Editing a minibinder against a putative lipoprotein from Castellaniella defragrans

Let's begin with the surface the binder covers. On our target, a putative lipoprotein from Castellaniella defragrans, it is a patch made mostly of strands and loops, where exposed backbone and hydrophobic side chains lie alongside a lysine and an arginine. All the structures and outcomes we discuss come from computation, and none from measurement.

Here is the target: MAAVPAATPTQVGLRHAITENRKALDLRVFLADVRSRPGWTPVSLKPSGMLYVRPTAVIGRSDLIGIQSATDQKGDGILVLILSDEGLRKLREATAANPGLRLALVVGRTMLAAPGYAAPITQQQLAFGVGSARNAELAARSVAGVDASPSTGGF

And here is our starting binder, 89 residues long: MIKINVKVEKEKDGPKITINKKKFKELYKKFDKMSDKEKEKVMEELADKIVKELRKVYGDIDIEMIAFMDKEGLSLQINGDPYEVELEN

Here is the predicted structure of the unmutated complex.
């Protein structure tokens, strides 16, 4: 799973603006670590491992100015968050203060990815590998509040 | 040791995963007050129960899962797809 900077997409979906639709799914990004920390919430990984998540999100849906899906060369889904200036500031400060951890992406109530970062995040676009391309686009539309099709599983 | 039964049923769009609502609420009240080490054990046992039940329905398949619990329920990502565990009476 690629660490955050922007992924290398071979196909890019439509960039969705964030709407005020009350049915839109929430989105939160948390700091997380593979090492236990006091007060951090354990998240189980199978077939093995544990992720420990700081309970307060670093950024949320209100910190996005846009969201889109993309695919990598294998056809796997990528979710791309486009951060507001304030969202980027919060994320940069948190990742600078906490070097070498992970960013856990939660859409709705489901954690989709938790890639590590080697350096503070300084880019306005934040990419997460999130499974299938279909699920990436459904997630993007659901968070943006432009869900137009009830066609498939997932969201 | 967790006393929650996990039920998995095969449906058209993937597994339907269910736990008893009252048992979940009882578990979460205790979980919130547990030490960090006790919380780890609960999460590991709960995830192991889910994988075991999935395999009873789907056979010996490769399962990659992220299991996340909060006060409202248990949410899973299984092999790239999101699933919410249903709470039933």
């Amino acid at each position: 799973m690629a660490a955050v900077p922007a992924a290398t997409p071979t196909q890019v979906g439509l960039r969705h603006a964030i709407t005020e639709n009350r049915k839109a799914l929430d989105l939160r990004v948390f700091l997380a670590d593979v090492r236990s920390r006091p007060g951090w919430t354990p998240v189980s990984l199978k077939p093995s491992g544990m992720l420990y998540v700081r309970p307060t999100a670093v950024i949320g849906r209100s910190d996005l100015i846009g969201i889109q899906s993309a695919t990598d060369q294998k056809g796997d889904g990528i979710l791309v968050l486009i951060l507001s200036d304030e969202g980027l500031r919060k994320l940069r400060e948190a990742t600078a203060a906490n070097p070498g951890l992970r960013l856990a992406l939660v859409v709705g109530r489901t954690m989709l990815a938790a890639p590590g970062y080697a350096a503070p995040i300084t880019q306005q676009q934040l990419a997460f590998g999130v499974g299938s391309a279909r699920n990436a686009e459904l997630a993007a539309r659901s968070v943006a509040g432009v869900d137009a099709s009830p066609s498939t599983g997932g969201f | 040791m967790i006393k929650i039964n996990v039920k998995v049923e095969k449906e058209k769009d993937g597994p339907k995963i269910t736990i008893n609502k009252k048992k979940f609420k009882e578990l979460y009240k205790k979980f919130d007050k547990m030490s960090d080490k006790e919380k780890e054990k609960v999460m590991e046992e709960l995830a192991d129960k889910i994988v075991k039940e999935l395999r009873k329905v789907y056979g010996d398949i490769d399962i990659e899962m992220i299991a996340f619990m909060d006060k409202e329920g248990l949410s899973l990502q299984i092999n790239g797809d999101p699933y919410e565990v249903e709470l039933e009476n």

The binder's second helix lies against target P42, K46 and Y52. Its third strand makes backbone hydrogen bonds with target S44 and K46, while its third, fourth and fifth strands meet the target stretch from R109 to L112. Every edit is to the binder, and we compare each design with the parent, meaning the best design so far.

1. We start with G73A, in the fourth strand: against the parent, predicted binding is about equivalent. The glycine's backbone hydrogen bonds to target R109, whereas the alanine only grazes that residue. Binder E72 gains a salt bridge to R109 and binder E40 a contact with target P42, which may offset the loss. We keep the parent.

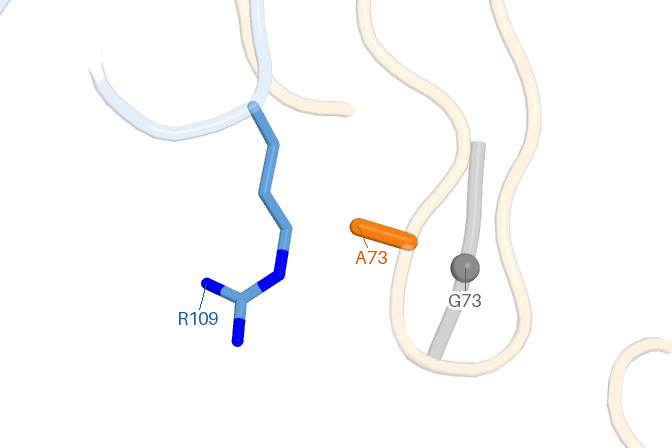
Binder edit G73A beside target R109, with the old side chain in gray, the new one in orange and the target in blue. Each close-up shows one of several predicted models, with close polar atoms joined by dashes; the text follows the consensus of the predictions, so the two can differ.

2. Given M65W, in the third strand, the design is expected to fall far short of the parent in binding. Tryptophan keeps methionine's backbone hydrogen bond and packing with target K46, and adds contacts with S44 and L45. But binder D36, M43 and A47 lose their contacts with target G39, P42 and K46, respectively. The large ring probably displaces the helix, and methionine stays.

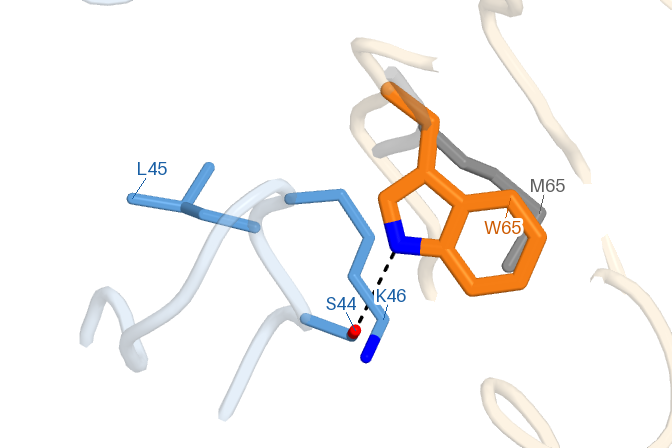
Binder edit M65W with target S44, L45 and K46.

3. The predicted affinity of A47Y, in the second helix, comes out far behind the parent's. Alanine rests against target K46. With tyrosine, the complex cannot be modelled reliably, so we have no new contacts to read. Crowding is plausible, but only a guess. We keep alanine.

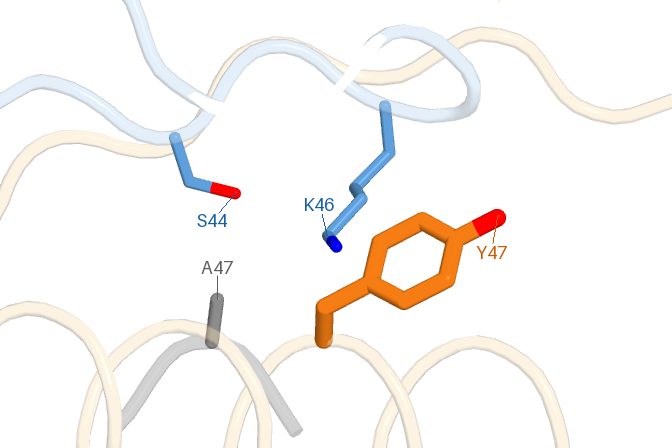
Binder edit A47Y with target S44 and K46.

4. With M43F, in the same helix, the modelled interaction is greatly weakened. Methionine lies against target P42, while phenylalanine meets V43 and S44 instead. Binder D36 also loses its hydrogen bond to target G39, and binder E40 its packing against target Y52. A rigid ring seems to fit poorly where a flexible chain sits, so the edit is dropped.

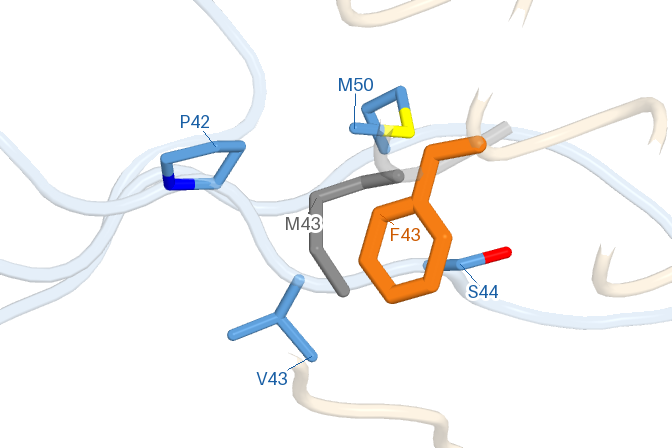
Binder edit M43F with target P42, V43, S44 and M50.

5. Take V51Q, farther along the helix: against the parent, predicted binding is worse. Valine sits against target K46, which glutamine hardly reaches. Lysine has a long hydrocarbon stem beneath its charge, and a compact nonpolar neighbor probably suits it better than an amide does. Valine stays.

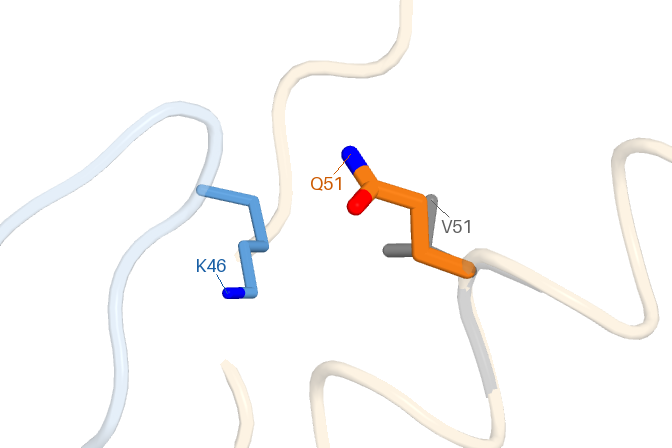
Binder edit V51Q beside target K46.

6. Given E40L, also in the helix, we expect binding far below the parent's. Glutamate hydrogen bonds to target S36 and Y52 and leans on the tyrosine. Leucine touches target M50 and Y52, but its side chain cannot hydrogen bond, and binder V51 loses contact with target K46. Nonpolar packing apparently cannot replace a polar partner here. The parent stands.

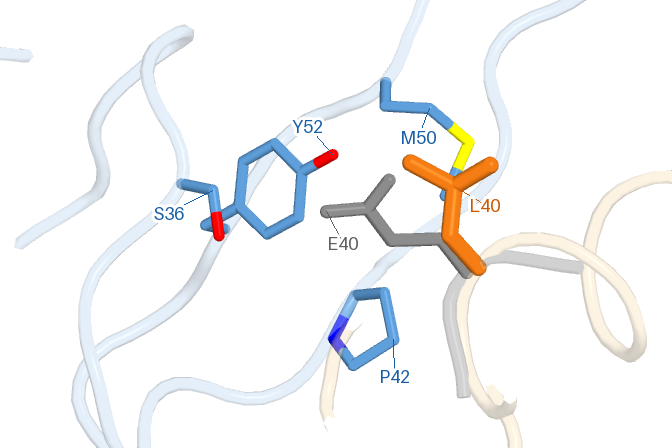
Binder edit E40L with target S36, P42, M50 and Y52.

7. The computed affinity of S75Y, in the fourth strand, comes out behind the parent's. Serine hydrogen bonds to both the backbone and the side chain of target R109. Tyrosine lies against R109 and T110 without those bonds, and binder G73 and E84 lose their hydrogen bond and salt bridge to the arginine. Disruption of this polar network is the likely cost, and we retain serine.

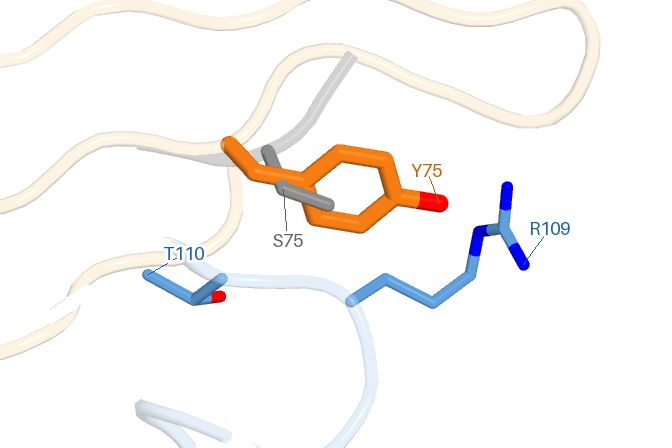
Binder edit S75Y with target R109 and T110.

8. With S75M, the predicted interaction is weakened relative to the parent. Methionine still touches target R109, but serine's hydrogen bonds disappear, as does the one from binder G73. Since a flexible chain and a ring both fall behind, the position seems to favor a small, closely placed hydroxyl. Serine stays.

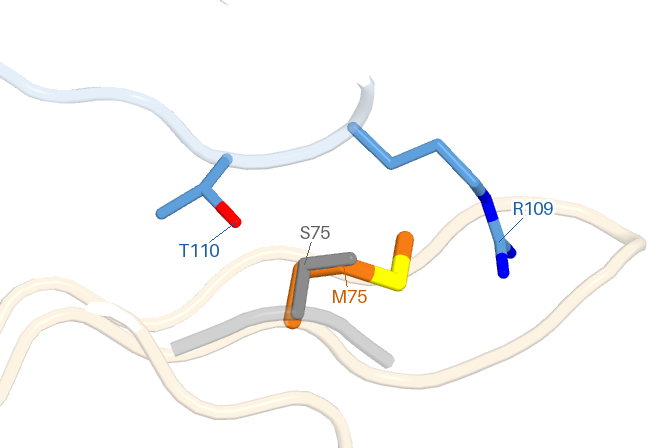
Binder edit S75M with target R109 and T110.

9. Now I66F, in the third strand: predicted binding is worse than the parent's. Isoleucine nestles against target L45 and M111. Phenylalanine keeps both and reaches L112 and A113, while binder F68 and P82 gain contacts with target T41 and L112, respectively. These contacts do not explain the decline, which reminds us that touching more need not mean fitting better. We keep isoleucine.

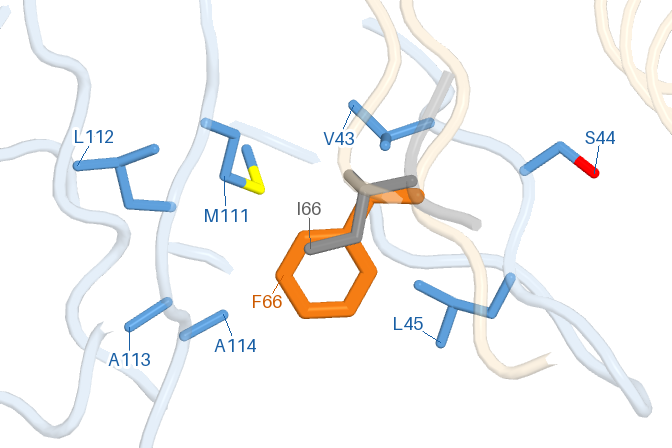
Binder edit I66F among target residues including L45, M111, L112 and A113.

10. Given E40S, back in the helix, the design is expected to roughly equal the parent in binding. Serine gives up glutamate's bond to target S36 and its packing against Y52, but still hydrogen bonds to Y52. Set beside the leucine result, this suggests that the bond to tyrosine matters more than charge or length. The parent is unchanged.

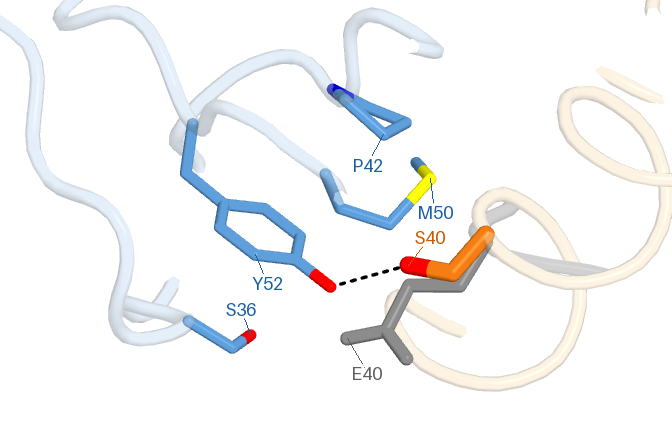
Binder edit E40S with target S36, P42, M50 and Y52.

11. The predicted affinity of Q77K, in the fourth strand, comes out ahead of the parent's. Like glutamine, lysine hydrogen bonds to the backbone of target L112, but it also lies against that residue, and binder F68 gains contact with target M111. The longer chain probably adds nonpolar packing while preserving the polar anchor. We carry Q77K forward in the new parent.

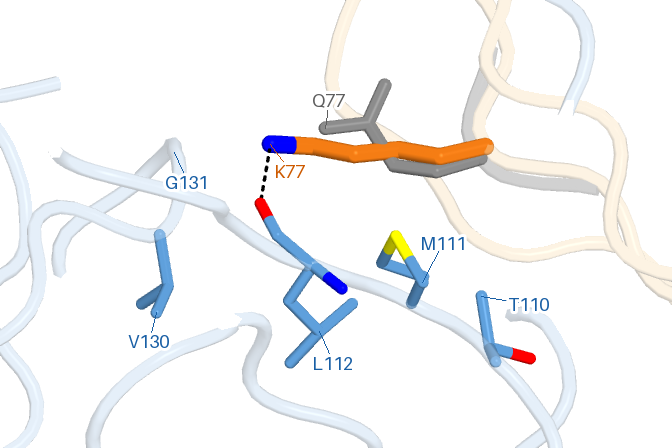
Binder edit Q77K with target T110, M111, L112, V130 and G131.

12. With F68M, in the third strand, the modelled interaction is strengthened. Phenylalanine touches target V43 and M111; methionine keeps both and extends to V106 and R109. Binder S75 also picks up a hydrogen bond to R109 relative to the parent. A flexible chain may follow this surface more closely than a flat ring can. The parent now carries both Q77K and F68M.

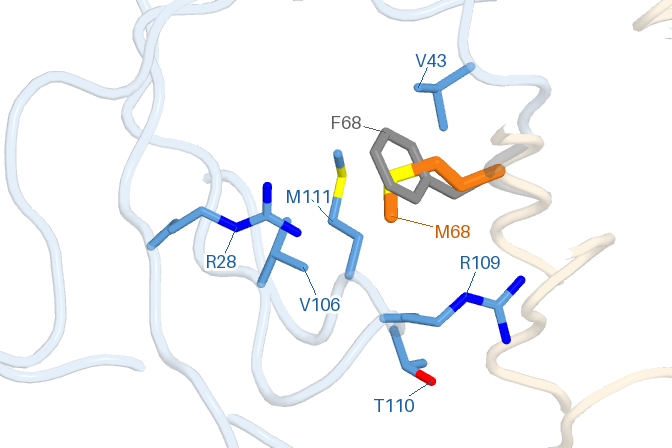
Binder edit F68M among target residues including V43, V106, R109 and M111.

13. Consider E64Q, in the same strand: predicted binding is about equivalent to the parent's. Glutamate and glutamine both merely brush target K46 and P47. Despite the nearby lysine, the negative charge appears to contribute little. We do not adopt the edit.

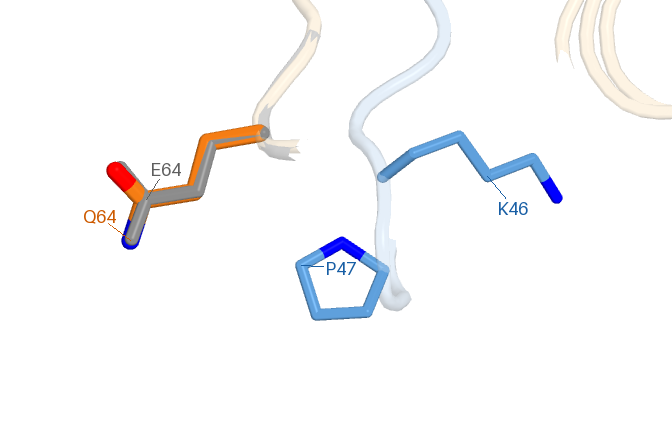
Binder edit E64Q with target K46 and P47.

14. Given E64H, we expect binding about level with the parent's. Histidine settles against target P47, which glutamate only skims. That closer contact brings no clear benefit, suggesting a tolerant position at the edge of the interface. Glutamate stays.

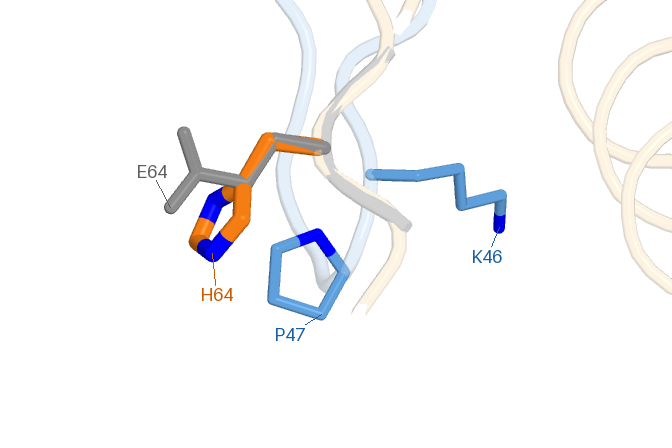
Binder edit E64H with target K46 and P47.

15. The computed affinity of M43I, in the second helix, comes out about even with the parent's. Isoleucine keeps methionine's contact with target P42 and adds M50. Binder E44 gains a hydrogen bond to target S44 and a salt bridge to target K46, while binder A47 loses touch with K46. Unlike phenylalanine, this aliphatic chain stays on the proline, which may be why it is tolerated. We keep the parent.

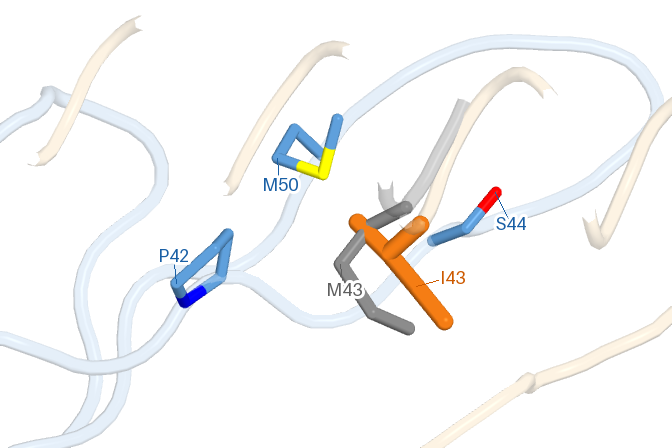
Binder edit M43I with target P42, S44 and M50.

16. With E72D, in the loop between the third and fourth strands, the predicted interaction is essentially preserved. Glutamate rests against target R109, and the shorter aspartate scarcely reaches it. That contact seems dispensable, perhaps because other binder residues already engage the arginine. The edit is not carried forward.

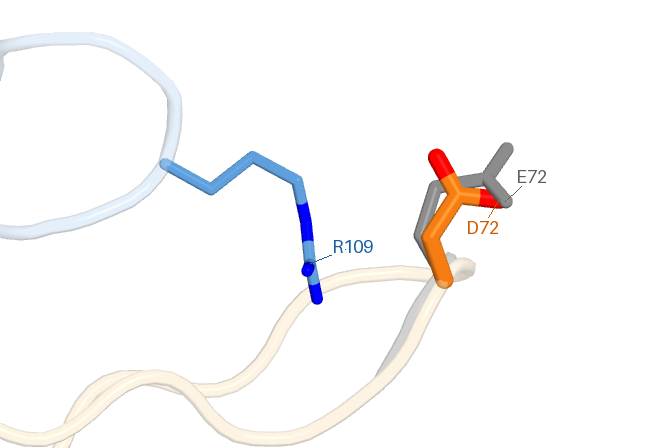
Binder edit E72D beside target R109.

The best design overall therefore combines Q77K and F68M. It is predicted to bind far better than the starting design, and its interface is modelled with confidence.

Here is its sequence: MIKINVKVEKEKDGPKITINKKKFKELYKKFDKMSDKEKEKVMEELADKIVKELRKVYGDIDIEMIAMMDKEGLSLKINGDPYEVELEN

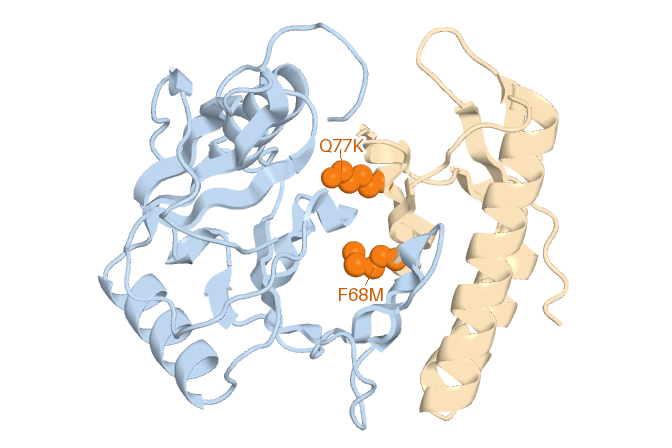
The whole final complex, with the target in pale blue, the binder in pale orange and the side chains from Q77K and F68M as orange spheres.

So what does this target want from a binder? The predictions favor a strand that pairs with its backbone, binder M65 with target K46 and binder A67 with target S44. Along that strand they favor nonaromatic hydrophobic side chains: methionine at 65, isoleucine at 66 and methionine at 68. At binder 77 they prefer lysine, which in the final model lies against target L112 and hydrogen bonds to the backbones of L112 and V130. Around target R109, they favor a small hydroxyl at binder 75, accompanied by salt bridges from binder D70 and E84, although neither acid is tested by an edit.

On the binder's helix, the predictions favor a hydrogen bonding partner for target Y52 at position 40, methionine or isoleucine at 43 against target P42, and small nonpolar residues at 47 and 51 beside target K46. Binder positions 64, 72 and 73 tolerate the edits we have seen. What the predictions advise against is aromatic bulk at binder 43, 47, 65, 66 or 75, an amide at 51, and trading away the hydrogen bonding at 40 or 75 for packing alone.